# Nanobody mutations at a surface of methionine sulfoxide reductase MsrA

The surface covered by this nanobody (VHH) on peptide methionine sulfoxide reductase MsrA from Alphaproteobacteria consists mostly of helices and loops, where aromatic side chains lie among cysteines, arginines and acidic residues. All structures and binding effects described here are computed rather than measured.

Target sequence: MKNYFLHTLLYALIVFLPQLTLASERIAYFGGGCFWCTEADFAKIAGVQDVVSGYMGGHVVNPAYTDVSKGTTGHYEIVKVVYDDKKVSFENLVQAFWRMIDPTDGDGSFCDRGQQYSSVIFYNSDRQKLVSTKALKALDASGKFLKPVATKVLAAEAFYPAEEHHQNYAKKNPIRYKFYRSRCGRDDFINQHWKGDDKVYR

Starting nanobody sequence: EVQLVESGGGQVETGGSLRLSCQASGSPFSKLIMAWFRQRPGKEREFVATIIPVNGRTTYGSSVKGRFTISRDNAKSTVYLQMNSLKPEDTAVYYCYAISQGEDSWGQGTQVTVSS

Predicted complex (target, then binder):
Amino acid sequence: MKNYFLHTLLYALIVFLPQLTLASERIAYFGGGCFWCTEADFAKIAGVQDVVSGYMGGHVVNPAYTDVSKGTTGHYEIVKVVYDDKKVSFENLVQAFWRMIDPTDGDGSFCDRGQQYSSVIFYNSDRQKLVSTKALKALDASGKFLKPVATKVLAAEAFYPAEEHHQNYAKKNPIRYKFYRSRCGRDDFINQHWKGDDKVYR
Amino acid sequence: EVQLVESGGGQVETGGSLRLSCQASGSPFSKLIMAWFRQRPGKEREFVATIIPVNGRTTYGSSVKGRFTISRDNAKSTVYLQMNSLKPEDTAVYYCYAISQGEDSWGQGTQVTVSS
């Protein structure tokens, strides 16, 4: 009789080892206005494995984009960031996030007006809550901006993925994305306040 | 879906003026970034001007800055291109372009011909 018990032990050991690897993966939720832009920006960060555009924080279950864009659902446009916490920390993701947005805009983001486009961090653990709150207080106290930081820190709720044509928009539509991205002053604002500080992407 | 209808093209002498119009429908105009592009004979389509919805900030291509003015009338869902001090090199098909998150559209184009 061949070693059926040995194959079972090896299979159990393999299953046990991936559990340690999976503990290094984390999920974080950020809203920074148009999720085309935040999706593209988070995807540049070393250690980010996937970025999914979607909706969170509203009262409508499984919302459509057209309803979220009207501002009637209570949802934010957000991204779900899947990351390897051995390669990038949640703290680093929050620091990168500040370099993607105008954190003083409580009514939208650049050309996009309304609560659904305002900045938000949705925490999914006590650690993420503490890190987010501390980072927000530090940014506000830094004197970096002339207006108070308006970014919300809220408990995570159900995540609803956006429609497929919204996913990876910058890669699927590079010319349209570049035109859209460049028109409303996002990159000029970032350059003005951060002078091309790109170490957060490394 | 956003639909765009251009008008106001035609023939004009060098140094003359022309005003293009583009009426948008089928999407909230207040969310649209409006732009003009042109395609000169034998050339690729090139950027002319854009106007954003929030504060009406404008940006121009270097070849038209100071001569062309883009504006918008939100009540009429219309964008305009005032073209002054026209030159023969401004001869082109002019295209209206609109973009917001989730959609973009081109107009059919309107011919502008600047004679010597």

Numbering is sequential along each chain and follows no antibody scheme. Each mutant is built on, and compared with, the template, meaning the best design so far. Mutations are always in the binder.

## S100N/Q101E

S100N/Q101E pushes predicted binding sharply downward. In the template, CDR3 residue Q101 rests against target C34, F35, W36 and Y65 and hydrogen-bonds to Y65 and E77, while S100 only grazes target W36 and Y180. The mutant cannot be placed reliably, so its contacts offer no explanation.

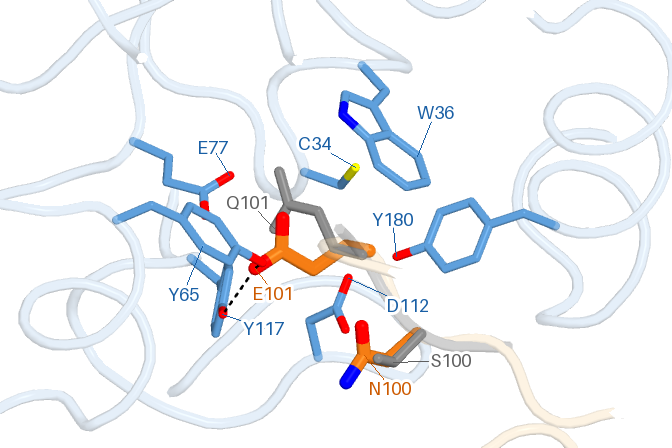
Q101E and S100N near target C34, W36, Y65, E77 and Y180, with old side chains in gray, new ones in orange and target residues in blue. Here and below, any dashes link polar atoms that lie close in one sampled model; the description keeps to bonds found in a majority of the models.

## Y97F/Q101Y

Predicted binding after Y97F/Q101Y is greatly reduced, and no dependable pose emerges. Y97F keeps the ring that lies against target F179 and removes only its hydroxyl. Q101Y puts a bulky ring where a slender side chain fits beside target W36 and Y65. Crowding there is plausible, but the two mutations are not separated.

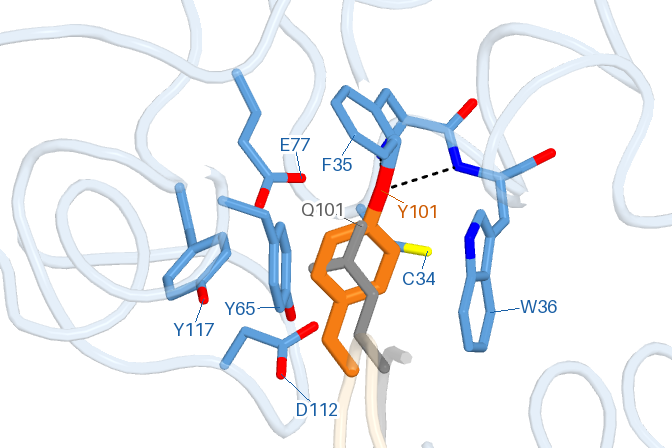
Q101Y among target C34, F35, W36, Y65 and E77.

## A35V/I52T/G102S

What is modeled here is A35V/I52T/G102S, and it appears to impair binding severely. Template I52 covers target C111, R183 and C184, whereas A35 just reaches target F179 and G102 skims target W36, Y65 and H166. Enlarging either small residue could obstruct a close approach, though the mutant's placement is too uncertain to show this.

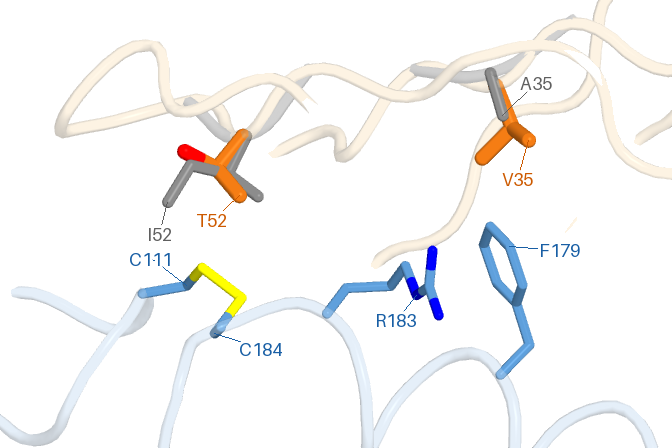
I52T and A35V laid onto the template's pose, with target C111, F179, R183 and C184.

## I33L/I99E/E103D

I33L/I99E/E103D is predicted to reduce affinity markedly, leaving no credible binding geometry. Binder I33 sits against target Y180, R183 and C184, and I99 against target R176, F179 and Y180, while E103 has no stable contact. Placing a carboxylate against those aromatic rings is probably costly, and leucine changes the shape at position 33.

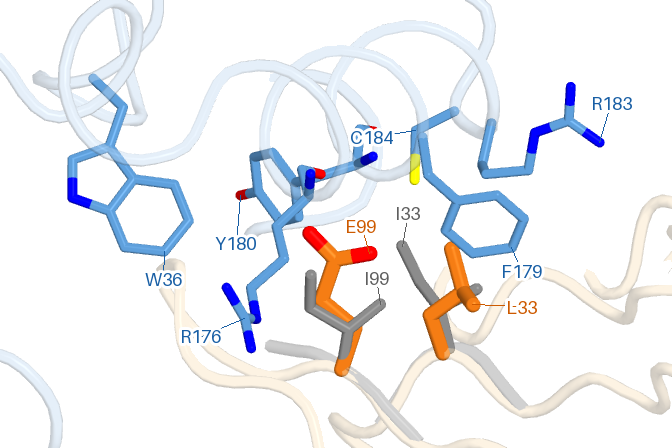
I33L and I99E laid onto the template's pose, with target R176, F179, Y180, R183 and C184.

## I33V/I99L/D104E

For the binder carrying I33V/I99L/D104E, modeled association is strongly disfavored relative to the template, and its pose is unresolved. All three mutations are conservative, yet they reshape both isoleucines and lengthen the side chain that forms a salt bridge with target R176. This suggests that preserving chemical class is not enough at one or more of these positions.

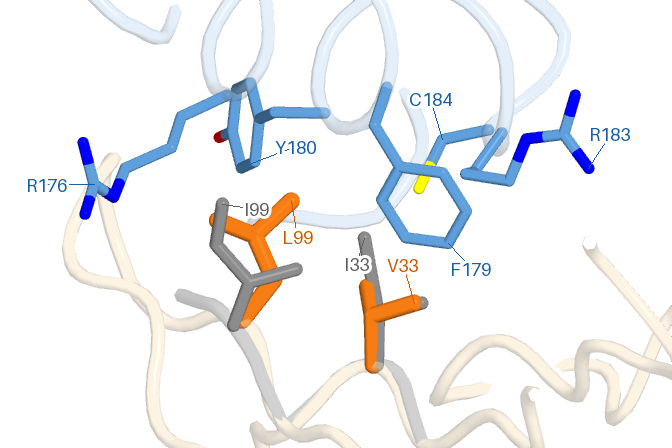
I33V and I99L laid onto the template's pose, with target R176, F179, Y180, R183 and C184.

## I33F/G102L/D104S

Introduced into this binder, I33F/G102L/D104S is a major setback for predicted binding. It adds bulk beside target Y180 and W36 and removes the charge that pairs with target R176. Any of these could be responsible, and there is no trustworthy pose to distinguish them.

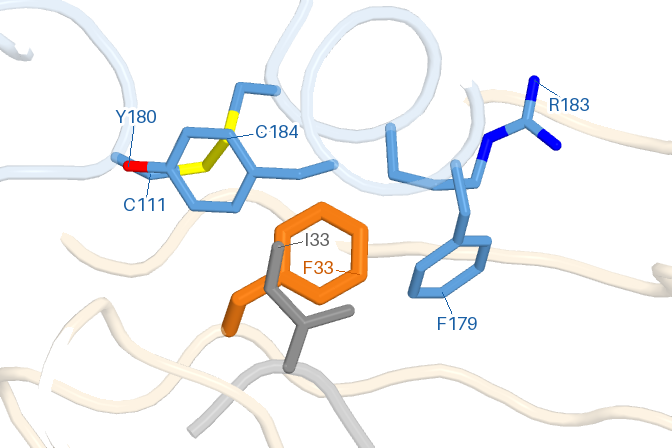
I33F beside target C111, F179, Y180, R183 and C184.

## L32F/Q101E

L32F/Q101E moves predicted binding upward. Binder E101 keeps the glutamine's contacts with target C34, F35, W36 and Y65 and gains a hydrogen bond to the F35 backbone. Backbone NH groups are good partners for a carboxylate, which may offset trading the hydrogen bond to target E77 for a like-charge approach. Binder R57 exchanges its salt bridge with target D188 for a bond to the target R183 backbone.

Position 32 makes no persistent contact before or after, so any contribution is presumably indirect. Glutamate at 101 evidently does not by itself explain the S100N/Q101E result. This mutant becomes the template.

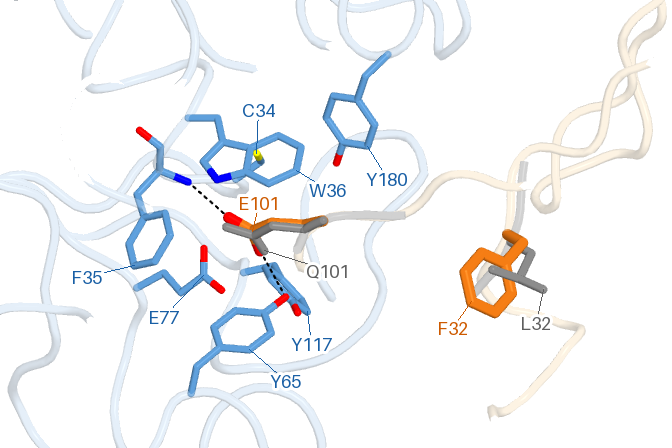
Q101E and L32F, with target C34, F35, W36, Y65 and E77.

## V54I/Y97T

Computed binding after V54I/Y97T is much weaker, with no reliable placement. V54I slightly enlarges a residue touching target C111, and Y97T removes the ring that meets target F179. Loss of that aromatic contact is a reasonable suspect, although it is not tested alone.

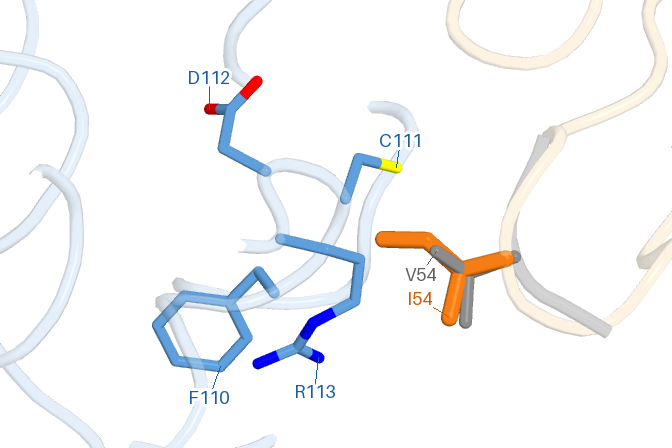
V54I laid onto the template's pose, with target F110, C111, D112 and R113.

## T50S/V54T

Modeling T50S/V54T suggests enhanced binding. Where T50 leans on target R183, the smaller S50 hydrogen-bonds to it, a natural role for a hydroxyl beside arginine. T54, similar in shape to valine, keeps target C111 and also reaches R113. Binder R57 returns from the target R183 backbone to D188, and the backbone hydrogen bond to target Y65 passes from binder E101 to G102. Neither mutation can be credited alone, and both enter the template.

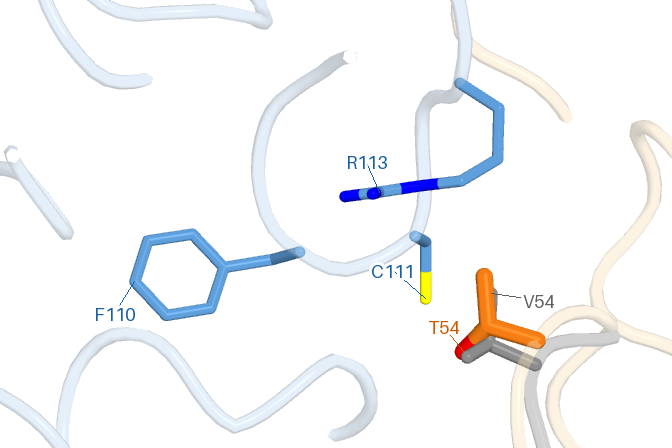
V54T beside target F110, C111 and R113.

## I52W/T54Q

I52W/T54Q is predicted to lower affinity substantially. W52 touches target F110, C111 and C184 and hydrogen-bonds to the R183 backbone. However, Q54 keeps only target R113, losing C111, and binder S50 loses its hydrogen bond to R183. The large indole may disturb its CDR2 neighbors, but the contacts do not fully explain so large a drop.

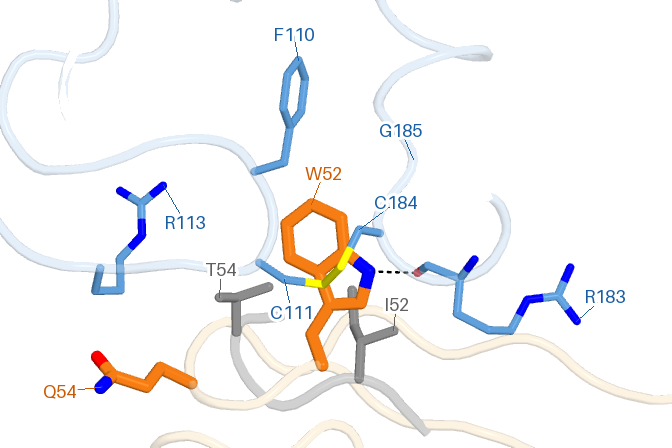
I52W and T54Q, with target F110, C111, R113, R183 and C184.

## I52T/S100N

With I52T/S100N, computed association is on par with the template, which is retained. T52 keeps target C111 but loses R183, and N100 remains as peripheral as the serine. Binder I99 loses target Y180, while I33 gains C111, and binder T54 and R57 gain hydrogen bonds to the target backbone at F110 and R183, respectively. These shifts may balance.

Both mutations are thus tolerated here. That points toward A35V or G102S in the earlier triple mutant, although the template differs, and leaves S100N/Q101E unexplained.

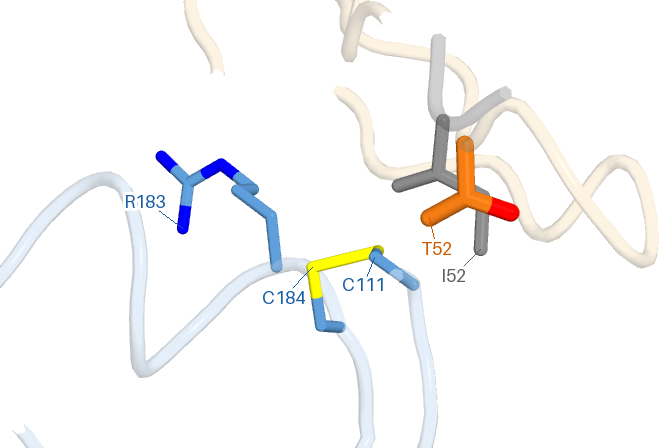
I52T beside target C111, R183 and C184.

## R57M/T59V/D104R

R57M/T59V/D104R is a severe setback for modeled binding and yields no convincing pose. Methionine cannot maintain the salt bridge from R57 to target D188, and D104R sets a positive charge opposite target R176. T59 only brushes target R183, so the disrupted charge pairs are the likelier cause.

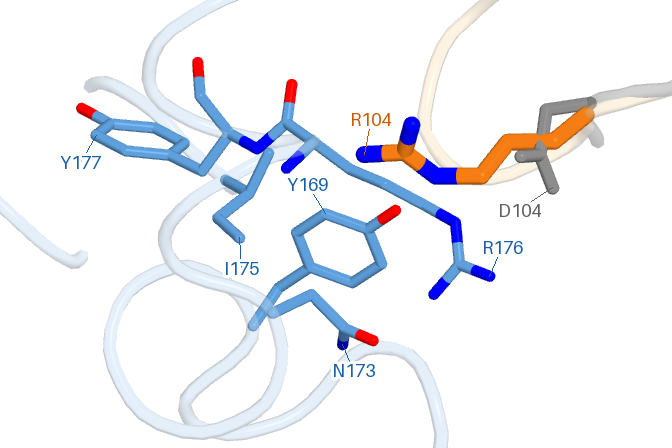
D104R laid onto the template's pose, with target N173, I175, R176 and Y177.

## P53S/Y97W

P53S/Y97W drives predicted binding steeply downward. W97 keeps target F179 and extends to R176, but S53 loses the proline's contact with target C111. Binder T54 also leaves C111, I52 leaves target R183, and G102 loses its backbone bond to target Y65. Proline may hold CDR2 in shape, though the larger ring at 97 could also displace the binder.

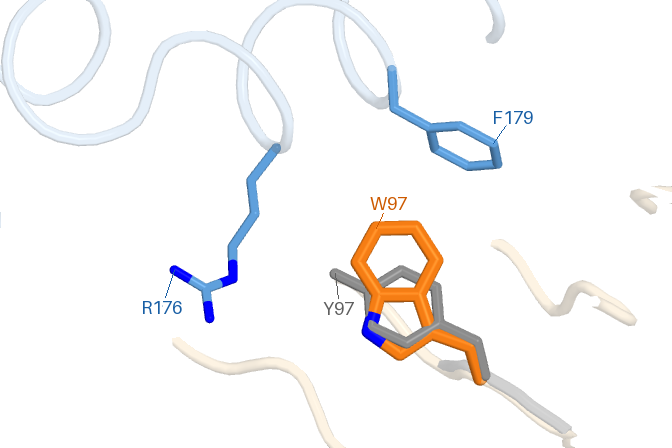
Y97W beside target R176 and F179.

## K31R/I52Q/T54V

Predicted binding after K31R/I52Q/T54V is improved. K31 hydrogen-bonds to the backbone of target S69, whereas R31, with its broader guanidinium group, bonds to target Y65 and Y117. Q52 gives up target R183 but keeps C111 and adds a hydrogen bond to the C184 backbone, pairing a flexible stem with a polar tip. The restored V54 touches target C111 and R113 as threonine does, and binder I33 gains C111. The new hydrogen bonds may account for the gain, and all three mutations are carried forward.

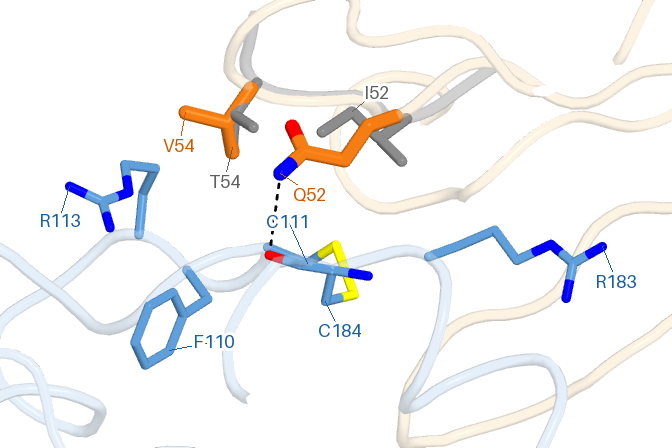
T54V and I52Q, with target F110, C111, R113, R183 and C184.

## I33W/I99T

The model of I33W/I99T indicates badly impaired binding, without a well-defined pose. Template I33 nestles among target C111, Y180, R183 and C184, where tryptophan probably fits poorly. Threonine at 99 offers less nonpolar surface to target F179 and Y180. Either could undermine the center of the interface.

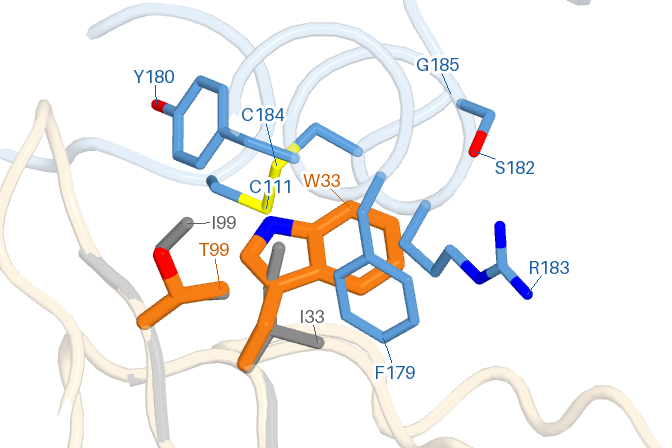
I33W and I99T laid onto the template's pose, with target C111, F179, Y180, R183 and C184.

## R31M/A35L

R31M/A35L is expected to reduce affinity greatly, and the mutant has no dependable placement. Methionine cannot reproduce the arginine's hydrogen bonds to target Y65 and Y117. A35 already lies against target F179, so leucine may be too large, in keeping with the earlier mutant containing A35V.

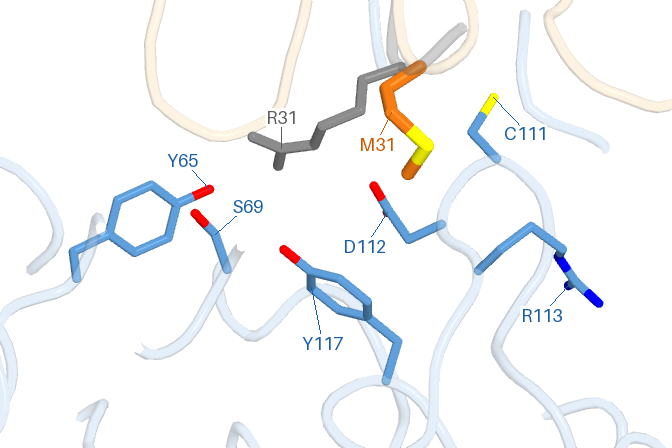
R31M laid onto the template's pose, with target Y65, S69, C111 and Y117.

## R31E/I33W

For R31E/I33W, predicted association is heavily disfavored, and the binder shifts on the target. E31 makes no lasting contact, and W33 touches target F179 and R183 but not C111, Y180 or C184. Binder Q52 and P53 leave target C111, F47 slides from target F179 to S182, and T59 engages target R183. The indole may push the binder aside, with the lost bonds at position 31 also contributing.

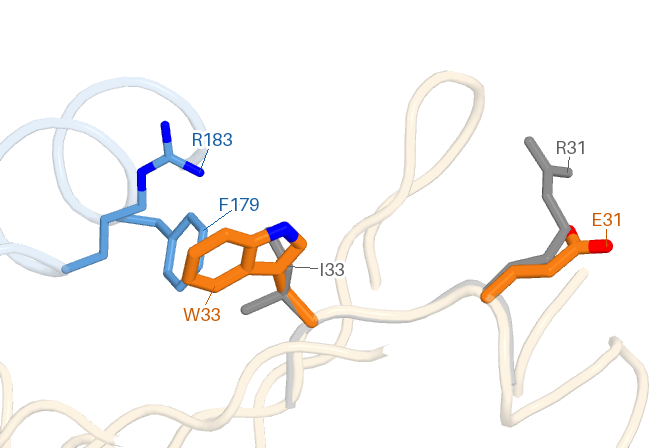
I33W and R31E, with the template laid onto the new pose and target F179 and R183 drawn.

## Y97R/G102Y

Y97R/G102Y is a large setback for computed binding, with no credible pose. Arginine replaces the ring against target F179 and brings positive charge near target R176. Tyrosine adds considerable bulk where glycine passes close to target W36 and Y65. Repulsion and crowding are both possible.

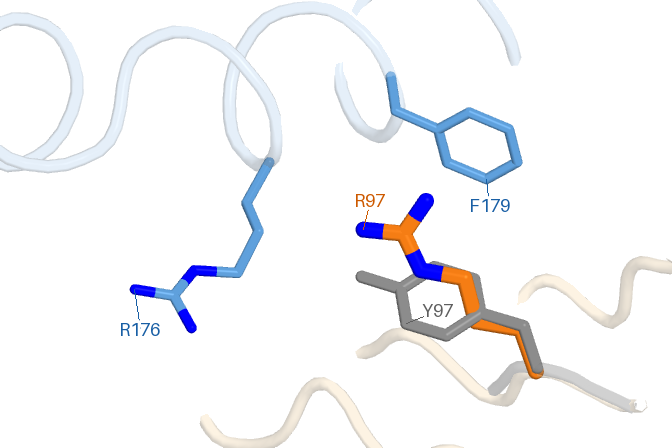
Y97R laid onto the template's pose, with target R176 and F179.

## The final design

The best design overall is the template produced by K31R/I52Q/T54V. It differs from the start by K31R/L32F/T50S/I52Q/Q101E, with position 54 back at valine. Its predicted binding is far better than that of the start, and its interface is modeled with confidence.

Final sequence: EVQLVESGGGQVETGGSLRLSCQASGSPFSRFIMAWFRQRPGKEREFVASIQPVNGRTTYGSSVKGRFTISRDNAKSTVYLQMNSLKPEDTAVYYCYAISEGEDSWGQGTQVTVSS

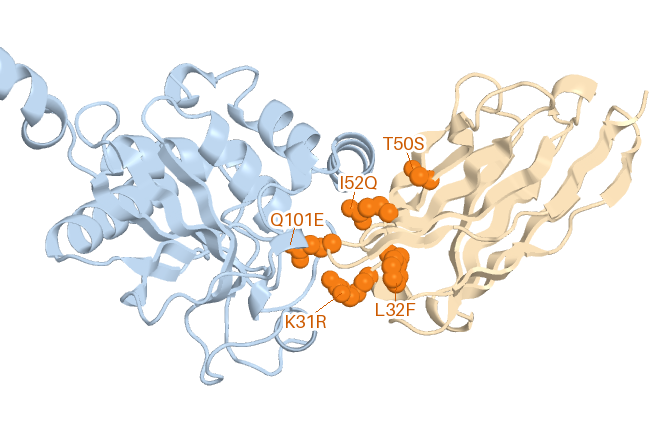
The final complex, with the target in pale blue, the binder in pale orange and side chains that differ from the start as orange spheres.

## What this target wants from a binder

The predictions favor a closely fitted nonpolar center. Binder A35, F37, F47, Y97 and I99 surround target F179, while I33 and I99 cover target Y180. Every mutant altering I33, A35, Y97, I99 or G102 is predicted to bind far worse, though always with other mutations present.

Around target C111, the models favor proline at binder position 53, valine or threonine at 54, and a moderately sized residue at 52, where glutamine can also bond to the target backbone. Serine at 50 and phenylalanine at 32 accompany predicted gains, but neither makes a clear contact in the final design.

The favored polar residues are R31 for target Y65 and Y117, E101 for target Y65 and the F35 backbone, R57 for target D188, and D104 for target R176. The predictions argue against removing these partners, placing positive charge near target R176, making position 99 polar, enlarging A35 or G102, and putting large rings at binder positions 33, 52 or 101.